Mutating a nanobody against a cold-shock protein

The target was a cold-shock protein from the Bacteroidota/Chlorobiota group, possibly one domain of it: MQKGKLKFFDTSRGFGFIEPLDGGEDVFLHANNLAGMTSGEDLRDGQTIEYETEETEKGLSALNASPAEEAGGVR

The starting nanobody, numbered sequentially along its chain, was: QVQLQESGGGLVQPGSSLRLSCAASGFTSDDPVEHWVRQAPGKGPEWVSIIDVVSGRTNYATSVKGRFSISRDNPSKTLYLQMNSLRPEDSAVYYCARTDIDLDSSGDYVPGGSYRGQGTQVTVSS

Computed backbone of the complex, before any changes:
Amino acid sequence: MQKGKLKFFDTSRGFGFIEPLDGGEDVFLHANNLAGMTSGEDLRDGQTIEYETEETEKGLSALNASPAEEAGGVR
Amino acid sequence: QVQLQESGGGLVQPGSSLRLSCAASGFTSDDPVEHWVRQAPGKGPEWVSIIDVVSGRTNYATSVKGRFSISRDNPSKTLYLQMNSLRPEDSAVYYCARTDIDLDSSGDYVPGGSYRGQGTQVTVSS
């Protein structure tokens, strides 16, 4: 799993871009590649996203993307 | 043939302003997402700014927010980066980059190709 910051996510179009924390080219994020119960409507600009990267002929795409878990309570 | 060509770099003193330009030619899509990325010697690439050309939505890296401004002249397909209050740590090669947005056979948005120019050097030194 890699981490990055969400540059934006356009819910009306269903895609956005992630800036990898460890550097490199932007990663395309389609709403269909959000993991589990994550909805594009819950994403915010600048939010840290965990994801896997797929290199395609036309660019880098994110797979299984979800908000990174913040340090939290014991619940 | 598609091409991105940056210009406007140079050697300036701290506190100066520069405006970078990126001319796009040969692209058939009018649905790009365009970016500025910079790379200093011995460091990895750093994202600077992004614009969704269709919606006009923009964002910036925290290191440049409030000092840099991205814009695009859609008729000429020219991307700009206005850099104000330049600092020595802004010294880098600045690249423009573009990802076209395409549709797959199911009608879903996919990347339609990613492109990067040759870069323009910005050096901020007293």

All structures and binding effects here were computed rather than measured, so experiments might disagree.

1. The sequence containing P111R was predicted to bind more tightly than the start, and it became the reference. The starting nanobody could not be placed reliably on the target. With arginine at this CDR3 position, it found a defined pose: R111 hydrogen-bonded to the backbone of target D26 and L60 and lay against target F28, K58 and G59. Arginine offers reach and hydrogen-bond donors that proline lacks, which probably let it serve as an anchor.

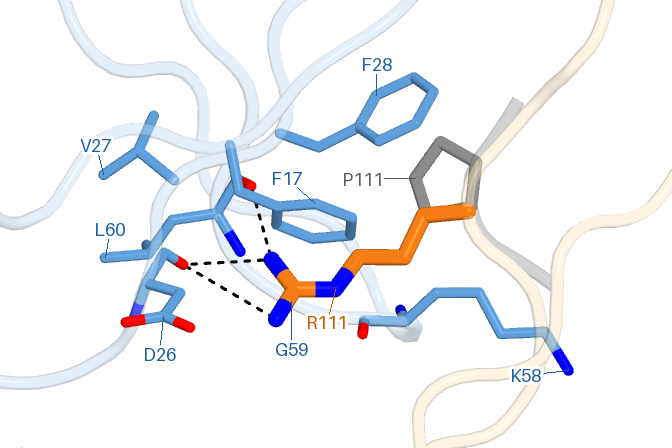
P111R near target D26, F28, K58 and L60, with the old side chain gray, the new one orange and target residues blue. Only one of the repeated predictions is pictured each time, with dashes for its possible hydrogen bonds; the discussion ignores those that don't recur across predictions.

2. On the prediction, P32A+V54I made binding stronger, and both mutations were kept. Position 32 in CDR1 had no lasting target contact as either residue, while position 54 in CDR2 lost its packing against target R13. That arginine instead gained a salt bridge with binder D31. Removing the neighbouring proline may have freed D31 to reach it, but neither mutation was tested alone.

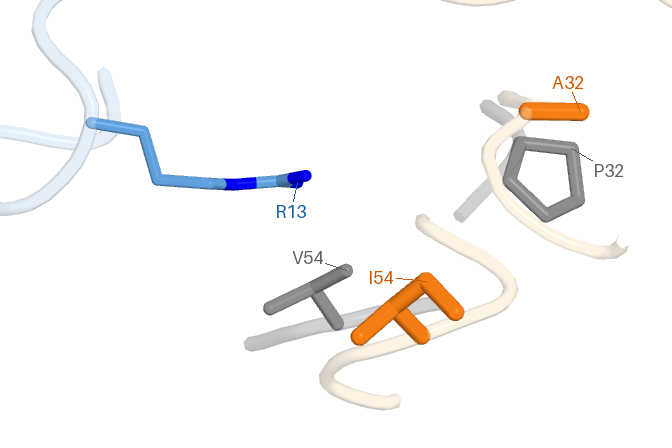
P32A and V54I with target R13.

3. Variant I50W gave a loss in predicted affinity and was dropped. Tryptophan at this CDR2 position touched target K7 and F8, just as isoleucine had. However, binder N59 lost its backbone hydrogen bond and packing with target K7, and binder R111 lost a salt bridge to target D26. The bulky ring probably nudged the partners out of register.

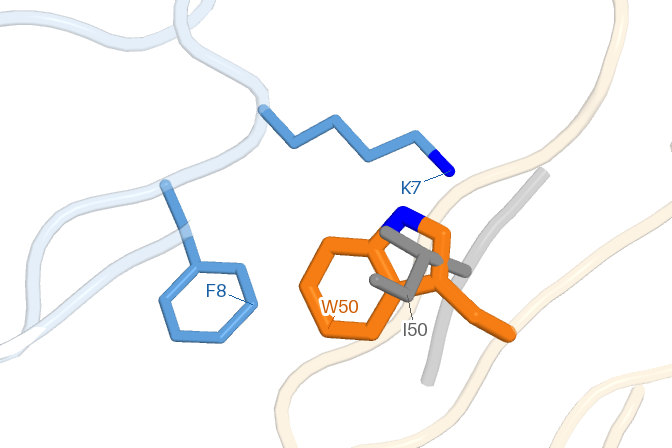
I50W beside target K7 and F8.

4. For I50V, the computed verdict was neutral, so the reference kept isoleucine. Valine, one carbon smaller, still met target F8 but no longer reached K7. That contact seemed dispensable, and the position appeared to tolerate trimming better than added bulk.

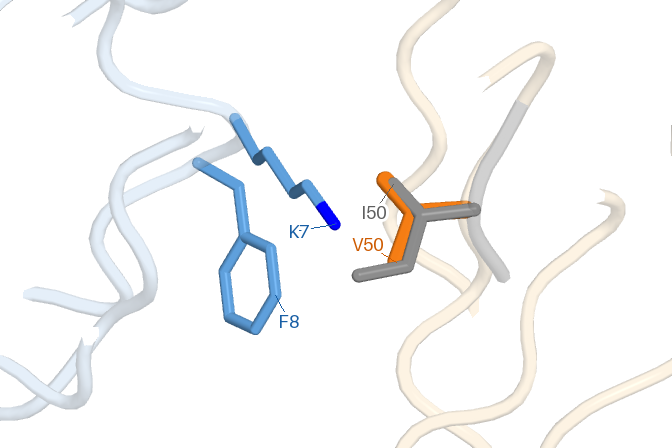
I50V beside target K7 and F8.

5. In the R111P variant, modelled recognition of the target was poorer than in the reference, so arginine stayed. In the reference, R111 formed salt bridges with target E25 and D26, hydrogen-bonded to the backbone of D26, K58 and L60, and rested on the surface around F28. Restoring proline left no dependable pose, supporting the idea of an arginine anchor.

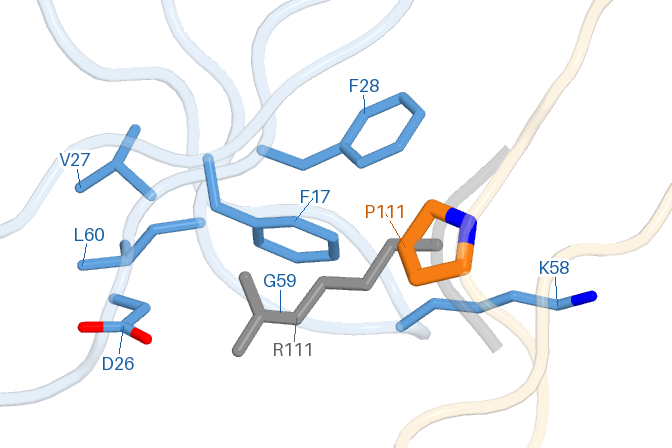
R111P among target D26, F28, K58, G59 and L60.

6. The sequence containing R57K was predicted to bind about as tightly as the reference and was not adopted. In CDR2, R57 had lain against target F8, hydrogen-bonded to the F9 backbone and formed a salt bridge with D45. Lysine retained only the backbone bond, suggesting that arginine's other contacts brought little net benefit.

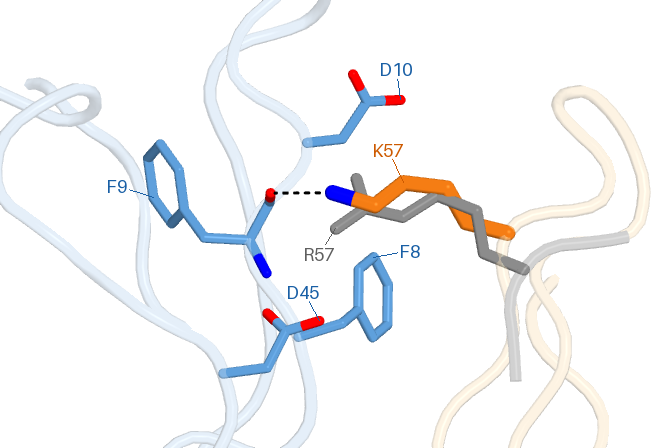
R57K with target F8, F9, D10 and D45.

7. D31I+T99L made predicted binding far weaker and was discarded. Binder D31 had paired with target R13, and T99 in CDR3 had sat against target F17; the variant had no reliable placement. Isoleucine cannot form a salt bridge, and leucine might have crowded the aromatic ring, but their effects could not be separated.

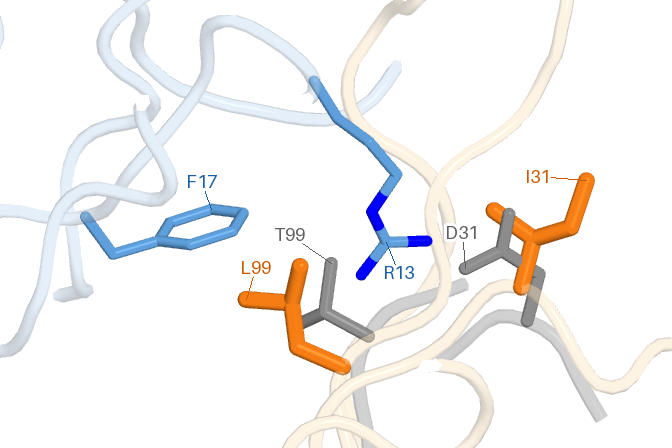
D31I and T99L with target R13 and F17.

8. Variant N59K showed a loss in predicted affinity and was rejected. This CDR2 asparagine had touched target K7 and hydrogen-bonded to its backbone. Lysine instead contacted target F8 and formed a salt bridge with D45. Meanwhile, binder R57 lost its own bridge to D45, binder I50 lost contact with target K7, and binder R111 lost its bridge to target D26. The new charge pair apparently displaced more than it added.

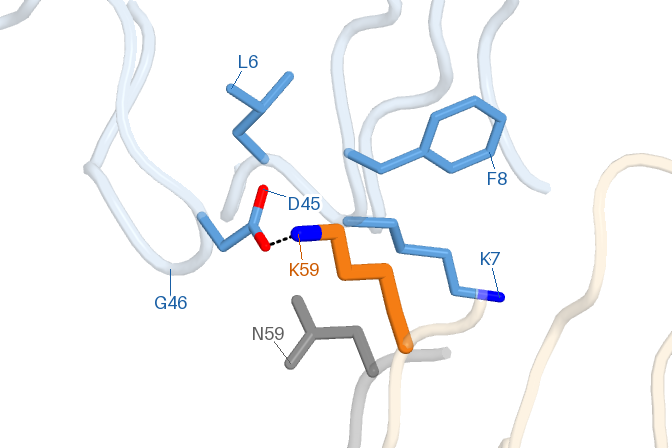
N59K near target K7, F8 and D45.

9. For D31I+D52E+R111Y, the computed verdict was a large loss, and the reference stood. No trustworthy pose emerged. Binder D31 and D52, the latter in CDR2, had both formed salt bridges with target R13, while R111 had engaged target E25, D26 and nearby backbone. Glutamate preserved the charge at 52, making the lost charges at 31 and 111 the likelier culprits, though this variant isolated neither.

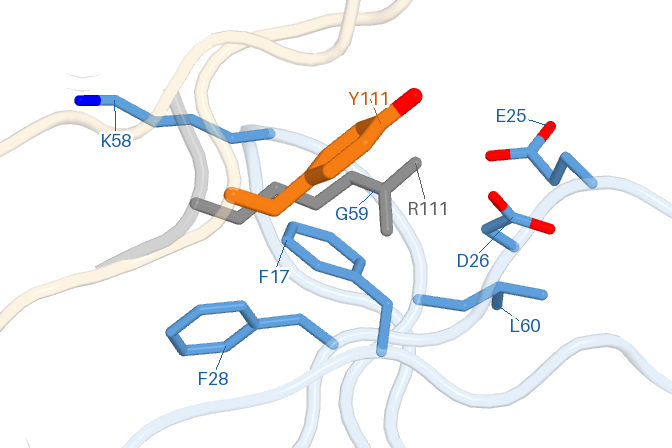
R111Y among target E25, D26, F28, K58 and L60.

10. In the S55T+R57T+G113R variant, predicted recognition was far poorer than in the reference, and none of the mutations was kept. Beforehand, S55 in CDR2 had no persistent contact, R57 engaged target F8, F9 and D45, and G113 in CDR3 just grazed target K58. The variant could not be placed with confidence. Threonine may have been too short at 57, or arginine at 113 may have brought unwelcome bulk and positive charge near the target lysine.

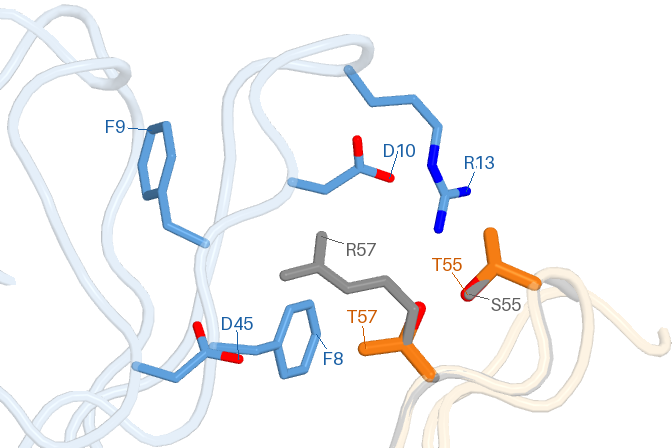
S55T and R57T laid onto the earlier design's pose, near target F8, F9, D10, R13 and D45.

11. The sequence containing D52G+R57H was predicted to bind more tightly and became the reference. Binder D52 had paired with target R13 but also sat close to the negative target D10. Glycine gave up both interactions and only brushed target F8. H57 kept the packing against target F8, lost the F9 backbone bond and replaced the D45 salt bridge with a hydrogen bond. Binder R111 also lost its bridge to target D26. Relief of repulsion or a better fit of the histidine ring may have outweighed these losses, but the credit belonged to the pair.

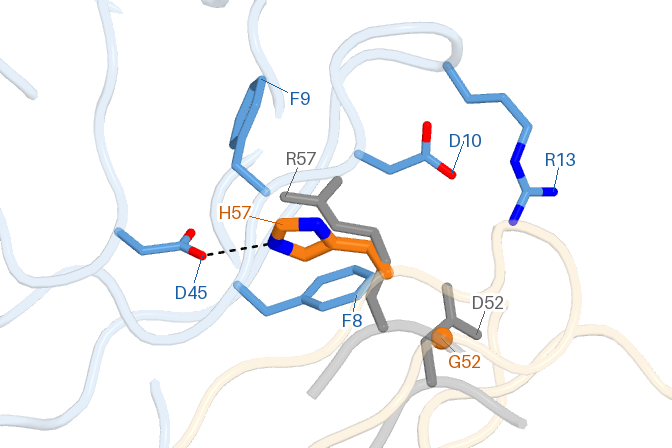
D52G and R57H with target F8, D10, R13 and D45.

12. By the prediction, S55G made binding weaker, so serine stayed. In this reference S55 lightly touched target F8 and D10, whereas glycine made no consistent contact. Such faint contacts hardly explained the result. A second new glycine close to binder G52 may have made CDR2 too flexible.

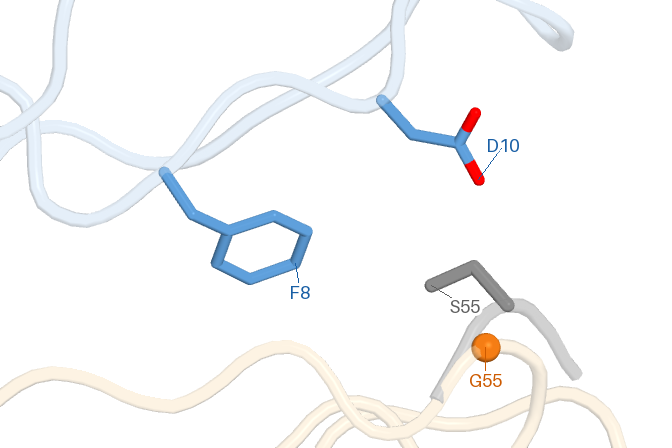
S55G near target F8 and D10.

13. Variant I50V+G52E+L103D came out about level in predicted affinity and was not carried forward. V50 kept its contact with target F8 and released K7, which gained a hydrogen bond and packing from binder H35. E52 lay against target F8 and D10 and formed a salt bridge with R13, at the price of a like charge near D10. Binder R111 regained its bridge to target D26, while binder I54 lost a contact with target R13 that it had made in the reference. Position 103 in CDR3 had no stable contact either way. Gains and costs may have cancelled.

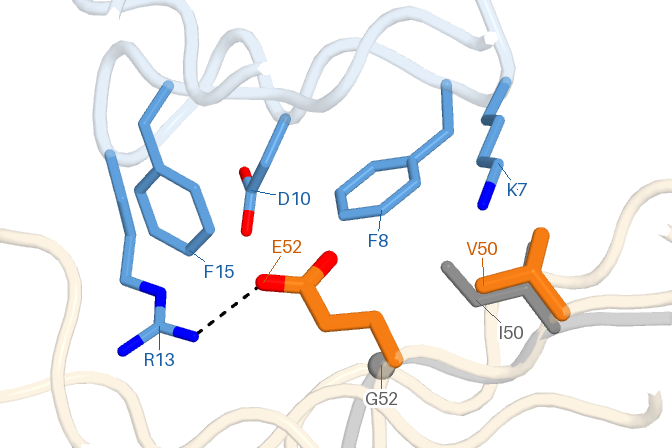
I50V and G52E with target K7, F8, D10 and R13.

14. For D31W+T99V, the computed verdict was a large loss, leaving the reference unchanged. As with the earlier mutations at these positions, no convincing pose was found. Tryptophan removed the charge that paired with target R13, while valine removed a hydroxyl from the residue facing target F17. Since valine is about the size of threonine, suspicion fell more on losing D31, although that was never tested alone.

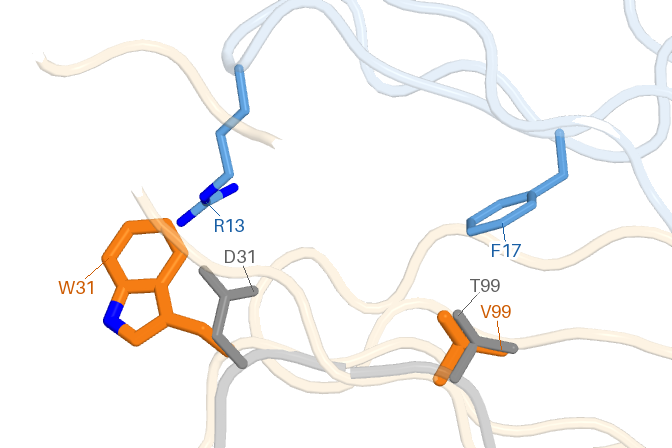
D31W and T99V with target R13 and F17.

15. In the I54Q+R111M variant, modelled recognition was poorer than in the reference, and both mutations were dropped. Glutamine at 54 preserved the packing against target R13. Methionine at 111 still lay against target F28, K58 and G59 and added F17, and binder H57 gained packing with target D45. However, the hydrogen bonds from position 111 to the backbone of target D26, K58 and L60 disappeared. Hydrophobic contact apparently could not replace them, though a cost from I54Q remained possible.

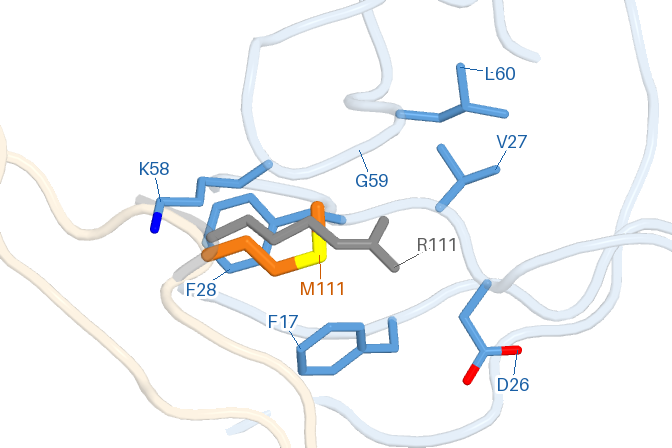
R111M among target F17, D26, F28, K58 and L60.

16. The sequence containing I50V+G52E+S55G was predicted to bind more tightly and became the reference. V50 again touched only target F8, and binder H35 gained a hydrogen bond to target K7. E52 again met target F8 and D10 and paired with R13, despite the nearby negative charge. G55 skimmed target D10 and R13, where serine had skimmed F8 and D10. Binder H57 exchanged its hydrogen bond to target D45 for packing against D10, and binder R111 recovered its bridge to target D26. This variant differed from variant 13 only in having G55 and retaining L103, so either could account for the gap. S55G, unfavorable beside G52, may have been easier to accommodate once position 52 had a side chain again.

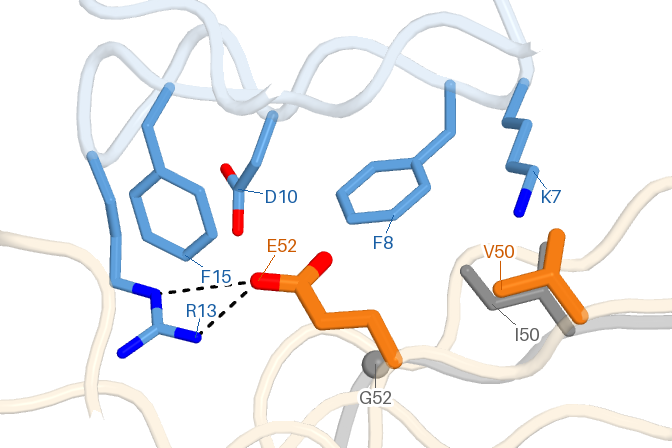
I50V and G52E near target K7, F8, D10, R13 and F15.

Variant 16 was the best overall, carrying P32A+I50V+D52E+V54I+S55G+R57H+P111R relative to the start. It was predicted to bind far better than the starting nanobody, with moderate confidence in the modelled interface.

Its sequence was: QVQLQESGGGLVQPGSSLRLSCAASGFTSDDAVEHWVRQAPGKGPEWVSVIEVIGGHTNYATSVKGRFSISRDNPSKTLYLQMNSLRPEDSAVYYCARTDIDLDSSGDYVRGGSYRGQGTQVTVSS

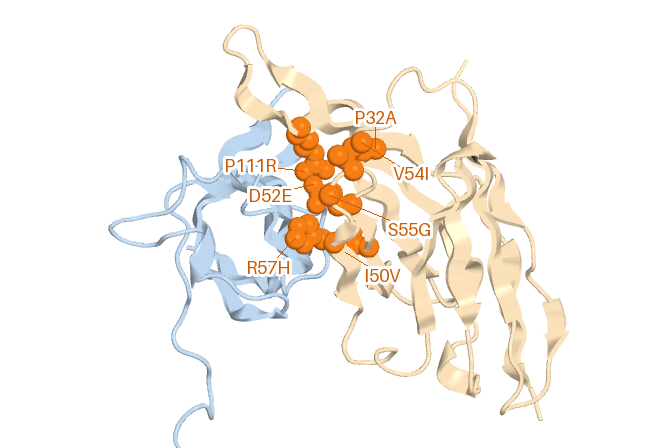
The final complex, with the target pale blue, the binder pale orange and side chains that differ from the start as orange spheres.

The predictions favored a binder that covered the target's exposed aromatic residues and secured the edges with polar contacts. Binder V33, V50, E52 and H57 gathered around target F8, while binder V33, T99, I101 and Y109 covered target F15 and F17 between them. The best-supported preference was arginine at 111, which could lie against target F28, donate hydrogen bonds to backbone and pair with target E25 and D26. Target R13 was met by an acidic residue at binder 31 and, less critically, at 52, where glycine also served. Target K7 was held by binder H35, framework W47 and N59.

Elsewhere, the predictions favored a modest aliphatic side chain at 50 and accepted arginine, lysine or histidine at 57. They argued against tryptophan at 50, lysine at 59, glycines at both 52 and 55, and the tested replacements of R111. Every variant that changed D31 or T99 fared far worse, as did the one placing arginine at 113, but always alongside other mutations, so those positions called for caution rather than a firm rule.